# A nanobody against an acyl carrier protein from Methylococcaceae

The nanobody covers a largely helical surface on this acyl carrier protein from Methylococcaceae. Methionine, isoleucine, valine and leucine form a greasy strip down the middle, edged by polar side chains and a loop.

Target sequence: MDKNTVIAQLAAHLQHSAPEQTGELTPDTPLLDDWFAHSMEVIQMVLFLEQRFGIKLGDADISADNFETLDALSDFVLAKLAG

Starting nanobody: EVQLVESGGGLVRAGGSLRLSCAASLRFSDDNYYVVGWFRQDPGKEREFVAAILVSSGVTSYPDSVKGRFTISKDNARNAVYLQMNNLKPEDTAVYYCAVDTTGDPVNIRFDYWGQGTQVTVSS

Backbone model:
Amino acid sequence: MDKNTVIAQLAAHLQHSAPEQTGELTPDTPLLDDWFAHSMEVIQMVLFLEQRFGIKLGDADISADNFETLDALSDFVLAKLAG
Amino acid sequence: EVQLVESGGGLVRAGGSLRLSCAASLRFSDDNYYVVGWFRQDPGKEREFVAAILVSSGVTSYPDSVKGRFTISKDNARNAVYLQMNNLKPEDTAVYYCAVDTTGDPVNIRFDYWGQGTQVTVSS
């Protein structure tokens, strides 16, 4: 699975789970203050990641470094898939 | 039908601690995508989200108002979820509710089953 495909799936999820966000969503868009502003939005993303990609996350994976952009989050997903 | 029963509420002085328990009639396992949450409500106000845990991974989330003071945890063997509340303040006074989303829908987390609530009163 390539990175651009992962980014597209993550972006589609965010557009559906946070429909009130109207800003442009690119691989470098900062996510923490807007798209992940509320604590439940992180839980929604974790649910999506576990179901779509079949990976398991733990508390240590929930970090600013991993969740700050789609670029970072997709790298995290690819690393989990590799194993 | 899913049933949730809260316990552990009571009267405590400011700065004190309480541990709430939520016993569930459904089975928790790492294969379930249930989200269990704690909410609280003062009379005449909307319910306020307090904590959530994803049963499959154990990932937790909190609003800023309780972060660092409250901890949600799960015990799969007992089909229970707990809320440890430390450094309690008078503004934490509320009825606390346990709720579960059984749908596993990552777009719309809907807490479809609720407990009856347990009163927490923090005196100054």
């Amino acid at each position: 699975m390539d990175k651009n495909t992962v980014i597209a799936q993550l972006a589609a999820h965010l557009q559906h789970s946070a429909p009130e966000q109207t800003g442009e969503l690119t691989p470098d868009t900062p996510l923490l203050d807007d798209w992940f502003a509320h604590s439940m939005e992180v839980i929604q993303m974790v649910l999506f990641l576990e179901q779509r990609f079949g990976i398991k996350l733990g508390d240590a994976d929930i970090s600013a470094d991993n969740f700050e952009t789609l670029d970072a989050l997709s790298d995290f997903v690819l690393a989990k898939l590799a194993g | 039908e899913v049933q949730l029963v809260e316990s552990g509420g009571g009267l405590v002085r400011a700065g004190g601690s309480l541990r709430l328990s939520c016993a569930a009639s459904l089975r928790f396992s790492d294969d379930n995508y249930y989200v269990v949450g704690w909410f609280r409500q003062d009379p005449g106000k909307e319910r306020e989200f307090v904590a959530a845990i994803l049963v499959s991974s154990g990932v937790t989330s909190y609003p800023d108002s309780v972060k660092g003071r409250f901890t949600i945890s799960k015990d799969n063997a007992r089909n229970a979820v707990y809320l440890q509340m430390n450094n309690l303040k008078p503004e934490d006074t509320a009825v606390y509710y346990c709720a579960v989303d059984t749908t596993g829908d990552p777009v719309n987390i809907r807490f479809d089953y609720w407990g009856q609530g347990t009163q927490v009163t923090v005196s100054s």

Numbering runs sequentially along each chain and follows no antibody scheme. All structures and binding effects here are computed, and none is measured. Each candidate makes one or two swaps in the parent, the best nanobody so far, and is compared with it.

## S29D

S29, in CDR1, has no steady contact with the target. The model returns essentially unaltered binding for S29D. The aspartate finds no partner either, which probably explains the indifference. The parent stays.

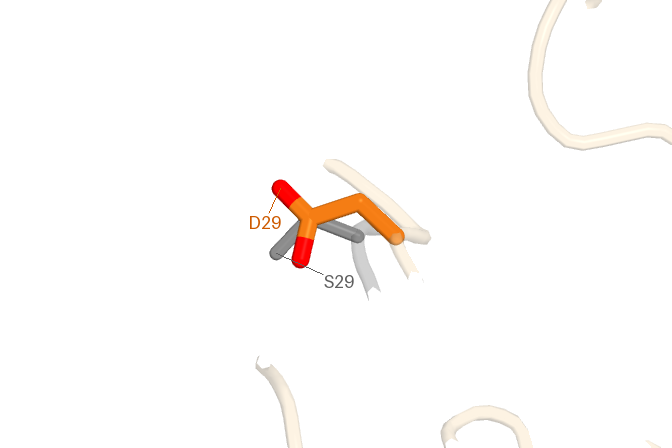
S29D, with the old side chain gray and the new one orange; target residues, blue in these close-ups, are too distant to appear here. Only one of the repeated predictions is pictured each time, with dashes for its possible hydrogen bonds; the text goes by what most predictions agree on, which may be fewer bonds.

## I109L

I109, in CDR3, rests on target M40, I43, Q44 and L47. Predicted binding after I109L is about the same. Leucine keeps only M40 and Q44, but a similarly sized hydrocarbon apparently suffices. The parent keeps isoleucine.

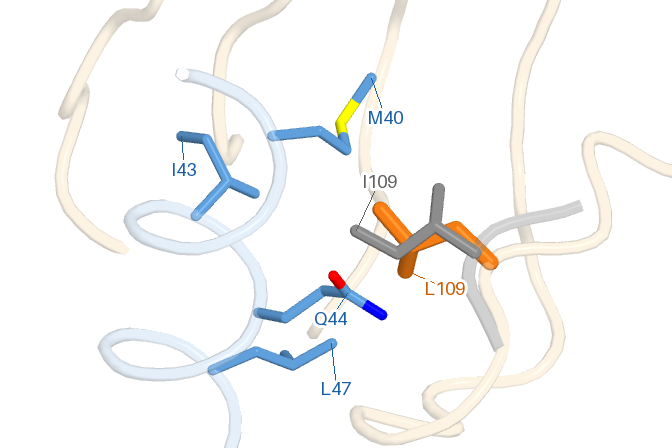
I109L with target M40, I43, Q44 and L47.

## G58R and V59M

In CDR2, G58 grazes target D59, while V59 nestles against target V46, L57, G58 and I62. The sequence containing G58R and V59M is predicted to bind more loosely. Arginine still only grazes D59. Methionine shifts to target V42, I43 and I62, and the nanobody loses T60's backbone hydrogen bond to D59 and I109's contact with I43. The longer side chain may fit poorly, though either swap could be responsible. Both are dropped.

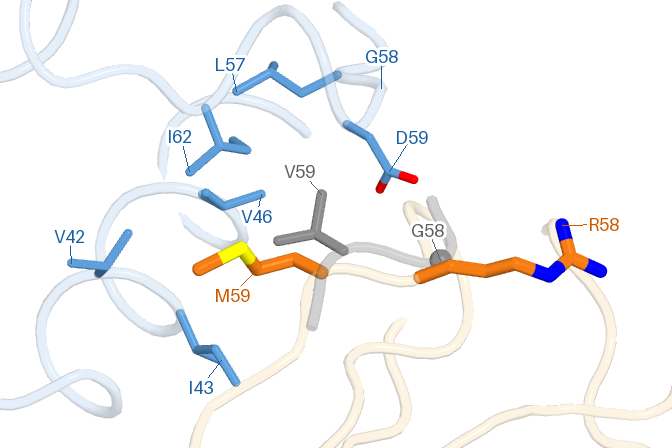
G58R and V59M with target V42, I43, V46, L57, G58, D59 and I62.

## N108D

N108, in CDR3, only brushes target Q44. N108D seems to leave predicted affinity intact. Aspartate is just as peripheral, and a new contact between nanobody V107 and target S17 brings no evident benefit. The swap is not kept.

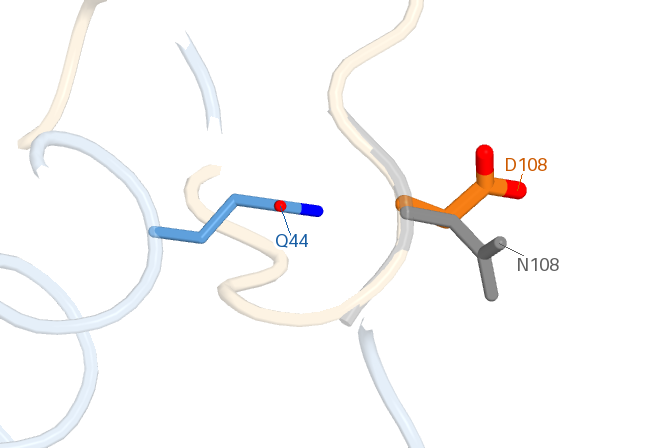
N108D beside target Q44.

## Y33F and S57P

Y33, in CDR1, lies against target L47 and Q51; S57, in CDR2, hydrogen-bonds to target E50. Incorporating Y33F and S57P should, by the model, barely alter affinity. Phenylalanine keeps the ring's contacts, while proline trades the hydrogen bond for packing on target V46 and L57. Nanobody S56 switches its bond from E50 to target K56. Gains and losses may cancel, and the parent stands.

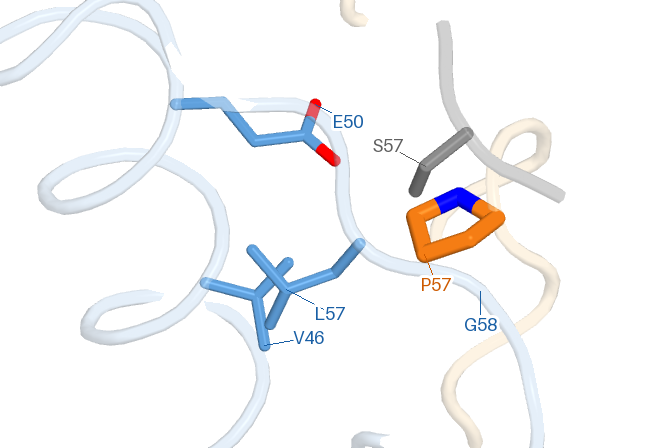
S57P with target V46, E50, L57 and G58.

## S61E

S61, in CDR2, touches target S39 and I43 and hydrogen-bonds to the S39 backbone. For S61E, the model gives improved binding. Glutamate hydrogen-bonds to S39 and adds target V42 to its packing. Framework F49 also gains contact with S39, although nanobody D30 loses its backbone bond to target K56. The longer side chain plausibly covers more of the helix while presenting a good acceptor to the serine. This candidate becomes the parent.

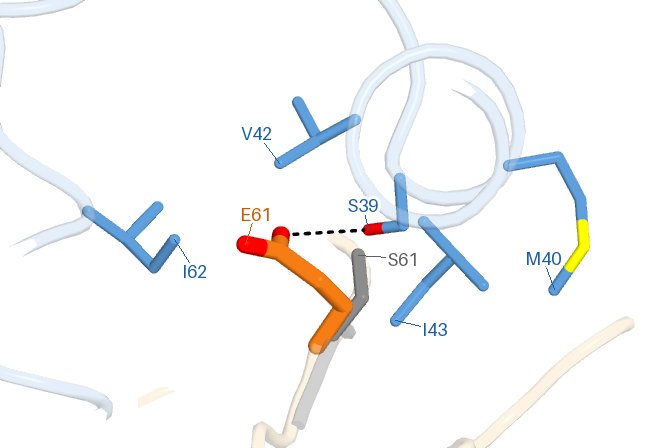
S61E with target S39, M40, V42, I43 and I62.

## E61H

The newly installed E61 bonds to target S39 and lies along V42 and I43. Predicted binding after E61H is reduced. Histidine covers the same residues but bonds to the S39 backbone, and framework Y62 loses its own backbone bond to S39. Coverage alone seems insufficient; the hydrogen-bond geometry probably matters too. Glutamate stays.

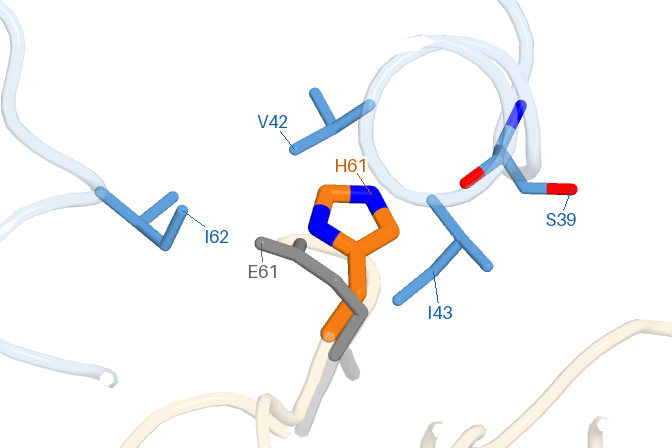
E61H with target S39, V42, I43 and I62.

## P106N

P106, in CDR3, sits against target L47 and F48. The sequence containing P106N is predicted to bind far more loosely. It yields no reliable pose, so there are no new contacts to read. Proline likely supplies both a nonpolar face and a stiff loop, and asparagine offers neither. Proline stays.

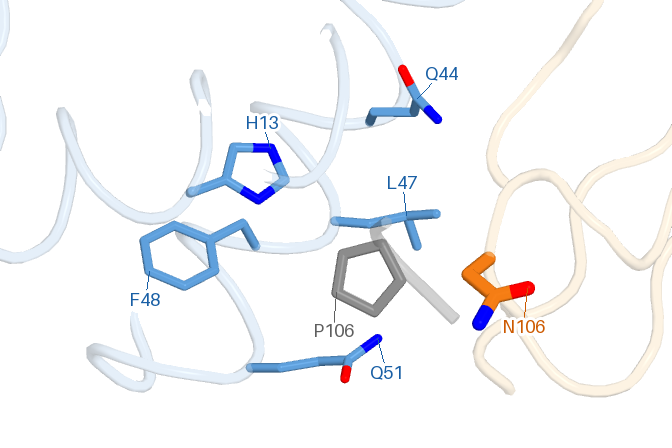
P106N, laid onto the parent's pose, with target H13, Q44, L47, F48 and Q51.

## I109H

Back in the central strip, I109 spans target M40, I43, Q44 and L47. I109H appears to diminish predicted affinity sharply. Histidine retains M40 and Q44, just as the tolerated leucine did, so the lost contacts alone cannot explain this. Burying a polar ring among greasy side chains is the likelier cost. The swap is dropped.

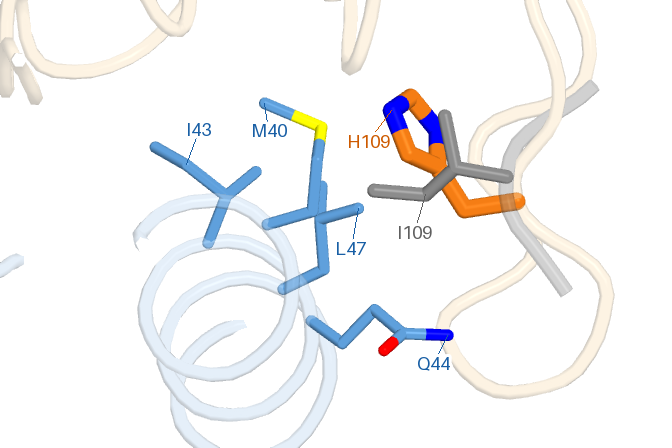
I109H with target M40, I43, Q44 and L47.

## S57K and D105E

S57 hydrogen-bonds to target E50, and D105, in CDR3, skims target L47. Incorporating S57K and D105E is expected to reduce affinity greatly. The complex has no dependable pose, so we cannot tell whether lysine pairs with E50, or which swap does the damage. Neither is kept.

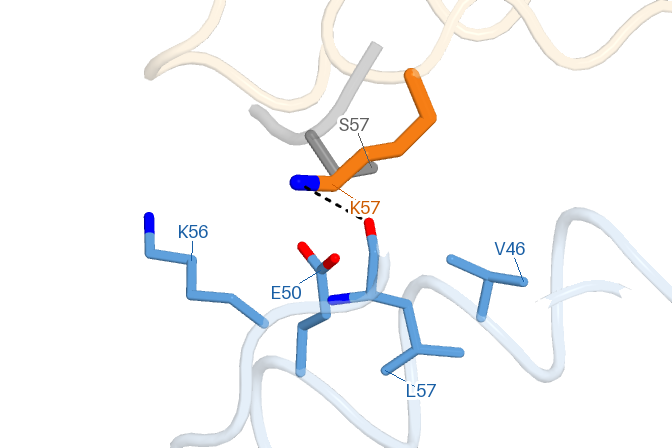
S57K with target V46, E50, K56 and L57.

## S57Y and V59A

This candidate changes S57, with its bond to target E50, and V59, which packs between target V46 and the loop. The model reports severely impaired binding for S57Y with V59A. Tyrosine lies on target K56 and L57 without that bond, and alanine scarcely reaches its neighbours. Hydrogen bonds from nanobody S56 to K56 and from E61 to target S39 also disappear. An underfilled site at 59 is a plausible cause, but tyrosine may share the blame. The parent stays.

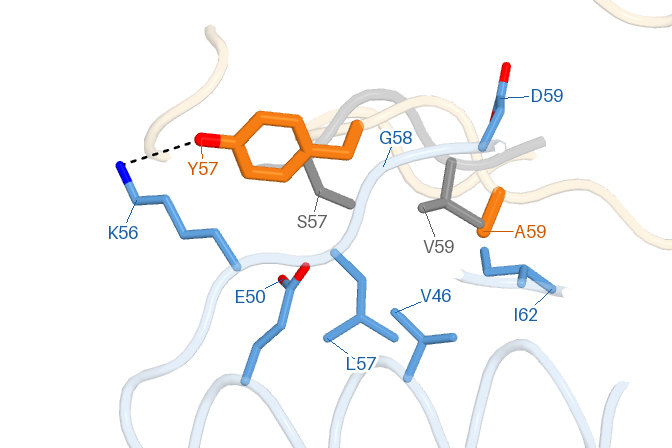
S57Y and V59A with target V46, E50, K56, L57, G58, D59 and I62.

## S57H

Here S57, the hydrogen-bond partner of target E50, changes alone. Predicted binding after S57H is roughly unchanged. Histidine keeps that bond, adds one to the target L57 backbone, and packs on target V46, L57 and I62. Nanobody Y33 gains a bond to E50, but S56 loses its bonds to E50 and target K56. The richer contacts may simply displace a neighbour's, and serine is retained.

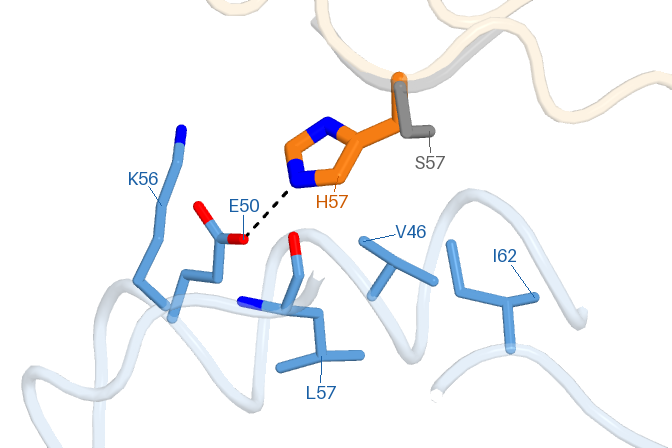
S57H, with the old nanobody laid onto the new pose, among target V46, E50, K56, L57 and I62.

## T60I and F111A

T60, in CDR2, hydrogen-bonds to target D59, partly through its backbone; F111, in CDR3, leans on target M40. The sequence containing T60I and F111A is modelled as binding much more loosely. Isoleucine barely reaches D59, alanine has no stable contact, and nanobody V59 slips off target L57 and G58. Losing either the polar anchor or the aromatic cover could account for this. Both swaps are dropped.

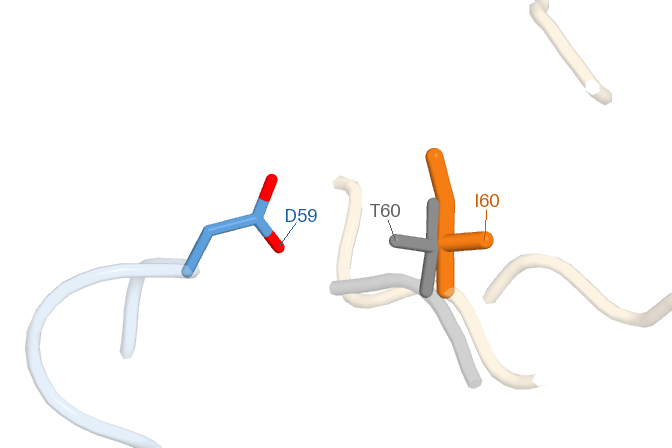
T60I beside target D59.

## L54V and S56R

In CDR2, L54 rests on target V46 and L47, while S56 bonds to target E50 and, through its backbone, to K56. Together, L54V and S56R seem to enhance predicted affinity. Valine settles on target I43 and V46. Arginine forms a salt bridge with E50, bonds to the target I55 backbone, and lies along K56 while keeping the backbone bond. Its charge and reach are an attractive explanation, but neither swap is tested alone. Both pass into the new parent.

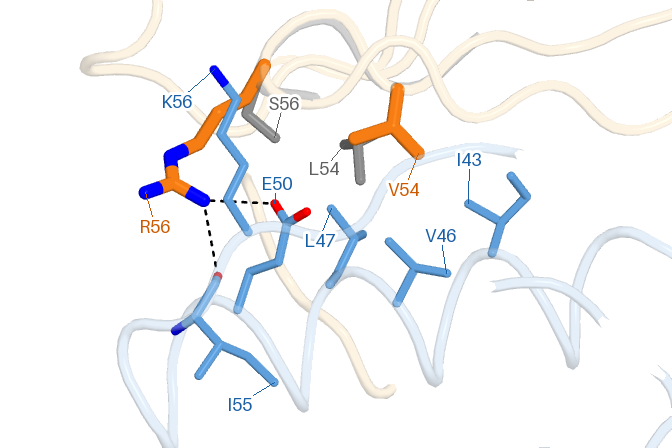
L54V and S56R with target I43, V46, L47, E50, I55 and K56.

## T60W and G104V

T60 and CDR3's G104 make backbone hydrogen bonds to target D59 and Q51, respectively. Incorporating T60W and G104V is predicted to cut affinity drastically. No trustworthy pose emerges. Added bulk could obstruct either close backbone approach, but the two effects cannot be separated. The parent stands.

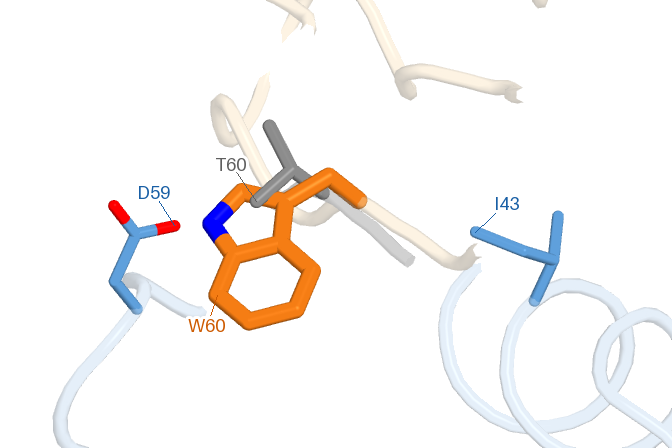
T60W with target I43 and D59.

## S57V

With R56 beside it, S57 now only grazes target V46, E50, K56, L57 and G58. The model gives strongly impaired binding for S57V. Valine presses on E50, while nanobody R56 loses its hydrogen bonds to target I55 and K56, and Y33 leaves E50. Histidine and proline were tolerated in earlier parents, so size or greasiness alone is a poor explanation; valine's branching may disturb the arginine's arrangement. Serine stays.

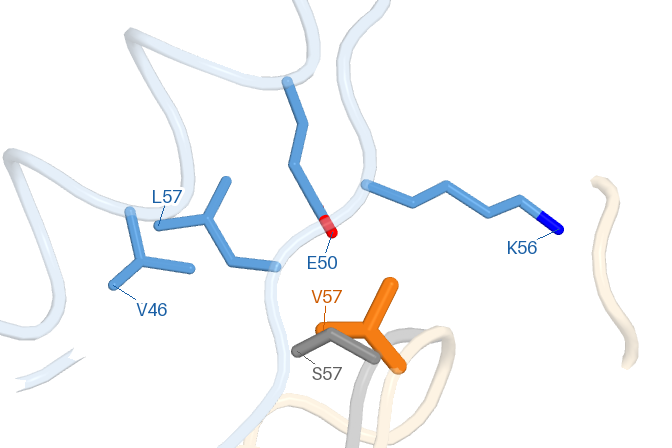
S57V with target V46, E50, K56 and L57.

## Y33R and V54I

Y33 now covers target L47, E50 and Q51, and V54 touches target I43 and V46. Predicted binding after Y33R and V54I is reduced. Isoleucine adds L47, but arginine keeps only Q51. Nanobody D30 loses a salt bridge to target K56, and R56 loses its bonds to I55 and K56. Removing the aromatic ring may be the cost, although isoleucine could contribute. Neither is kept.

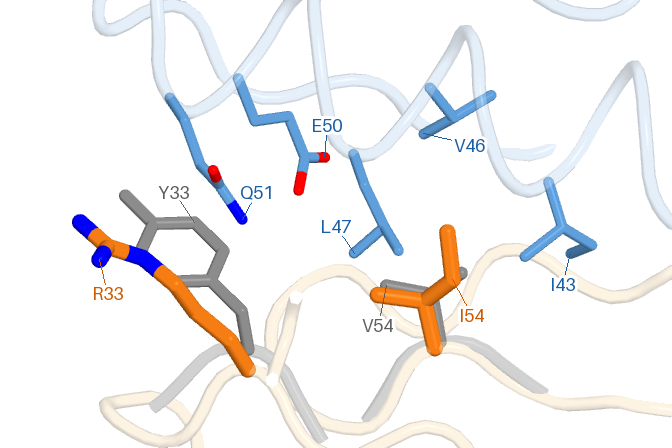
Y33R and V54I with target I43, V46, L47, E50 and Q51.

## The final design

The best design carries L54V, S56R and S61E, all in CDR2. Its predicted binding is far better than the starting nanobody's, and its interface is modelled with confidence.

Final nanobody: EVQLVESGGGLVRAGGSLRLSCAASLRFSDDNYYVVGWFRQDPGKEREFVAAIVVRSGVTEYPDSVKGRFTISKDNARNAVYLQMNNLKPEDTAVYYCAVDTTGDPVNIRFDYWGQGTQVTVSS

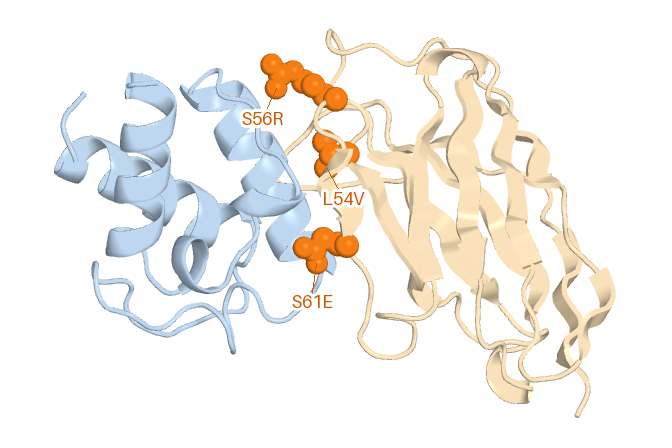
The final complex, with the target pale blue, the nanobody pale orange and the changed side chains as orange spheres.

## What this target wants

The predictions favor nonpolar cover over target M40, I43, V46, L47 and F48. On the nanobody, that means proline at 106 and isoleucine or leucine at 109. With less certainty, since the evidence comes from paired swaps, it also means an aromatic ring at 33 and valine at 54 and 59.

Around the rim, they favor glutamate at 61 for target S39 and, alongside V54, arginine at 56 for target E50 and the adjoining loop. Nanobody T60 and G104 are best left to make their backbone bonds, and F111 is safest unchanged. Aspartate at the peripheral positions 29 and 108 makes little difference.

The predictions argue against asparagine at 106, histidine at 61 or 109, and valine at 57 beside R56. They also give no reason to chase extra contacts that cost a neighbour its hydrogen bonds.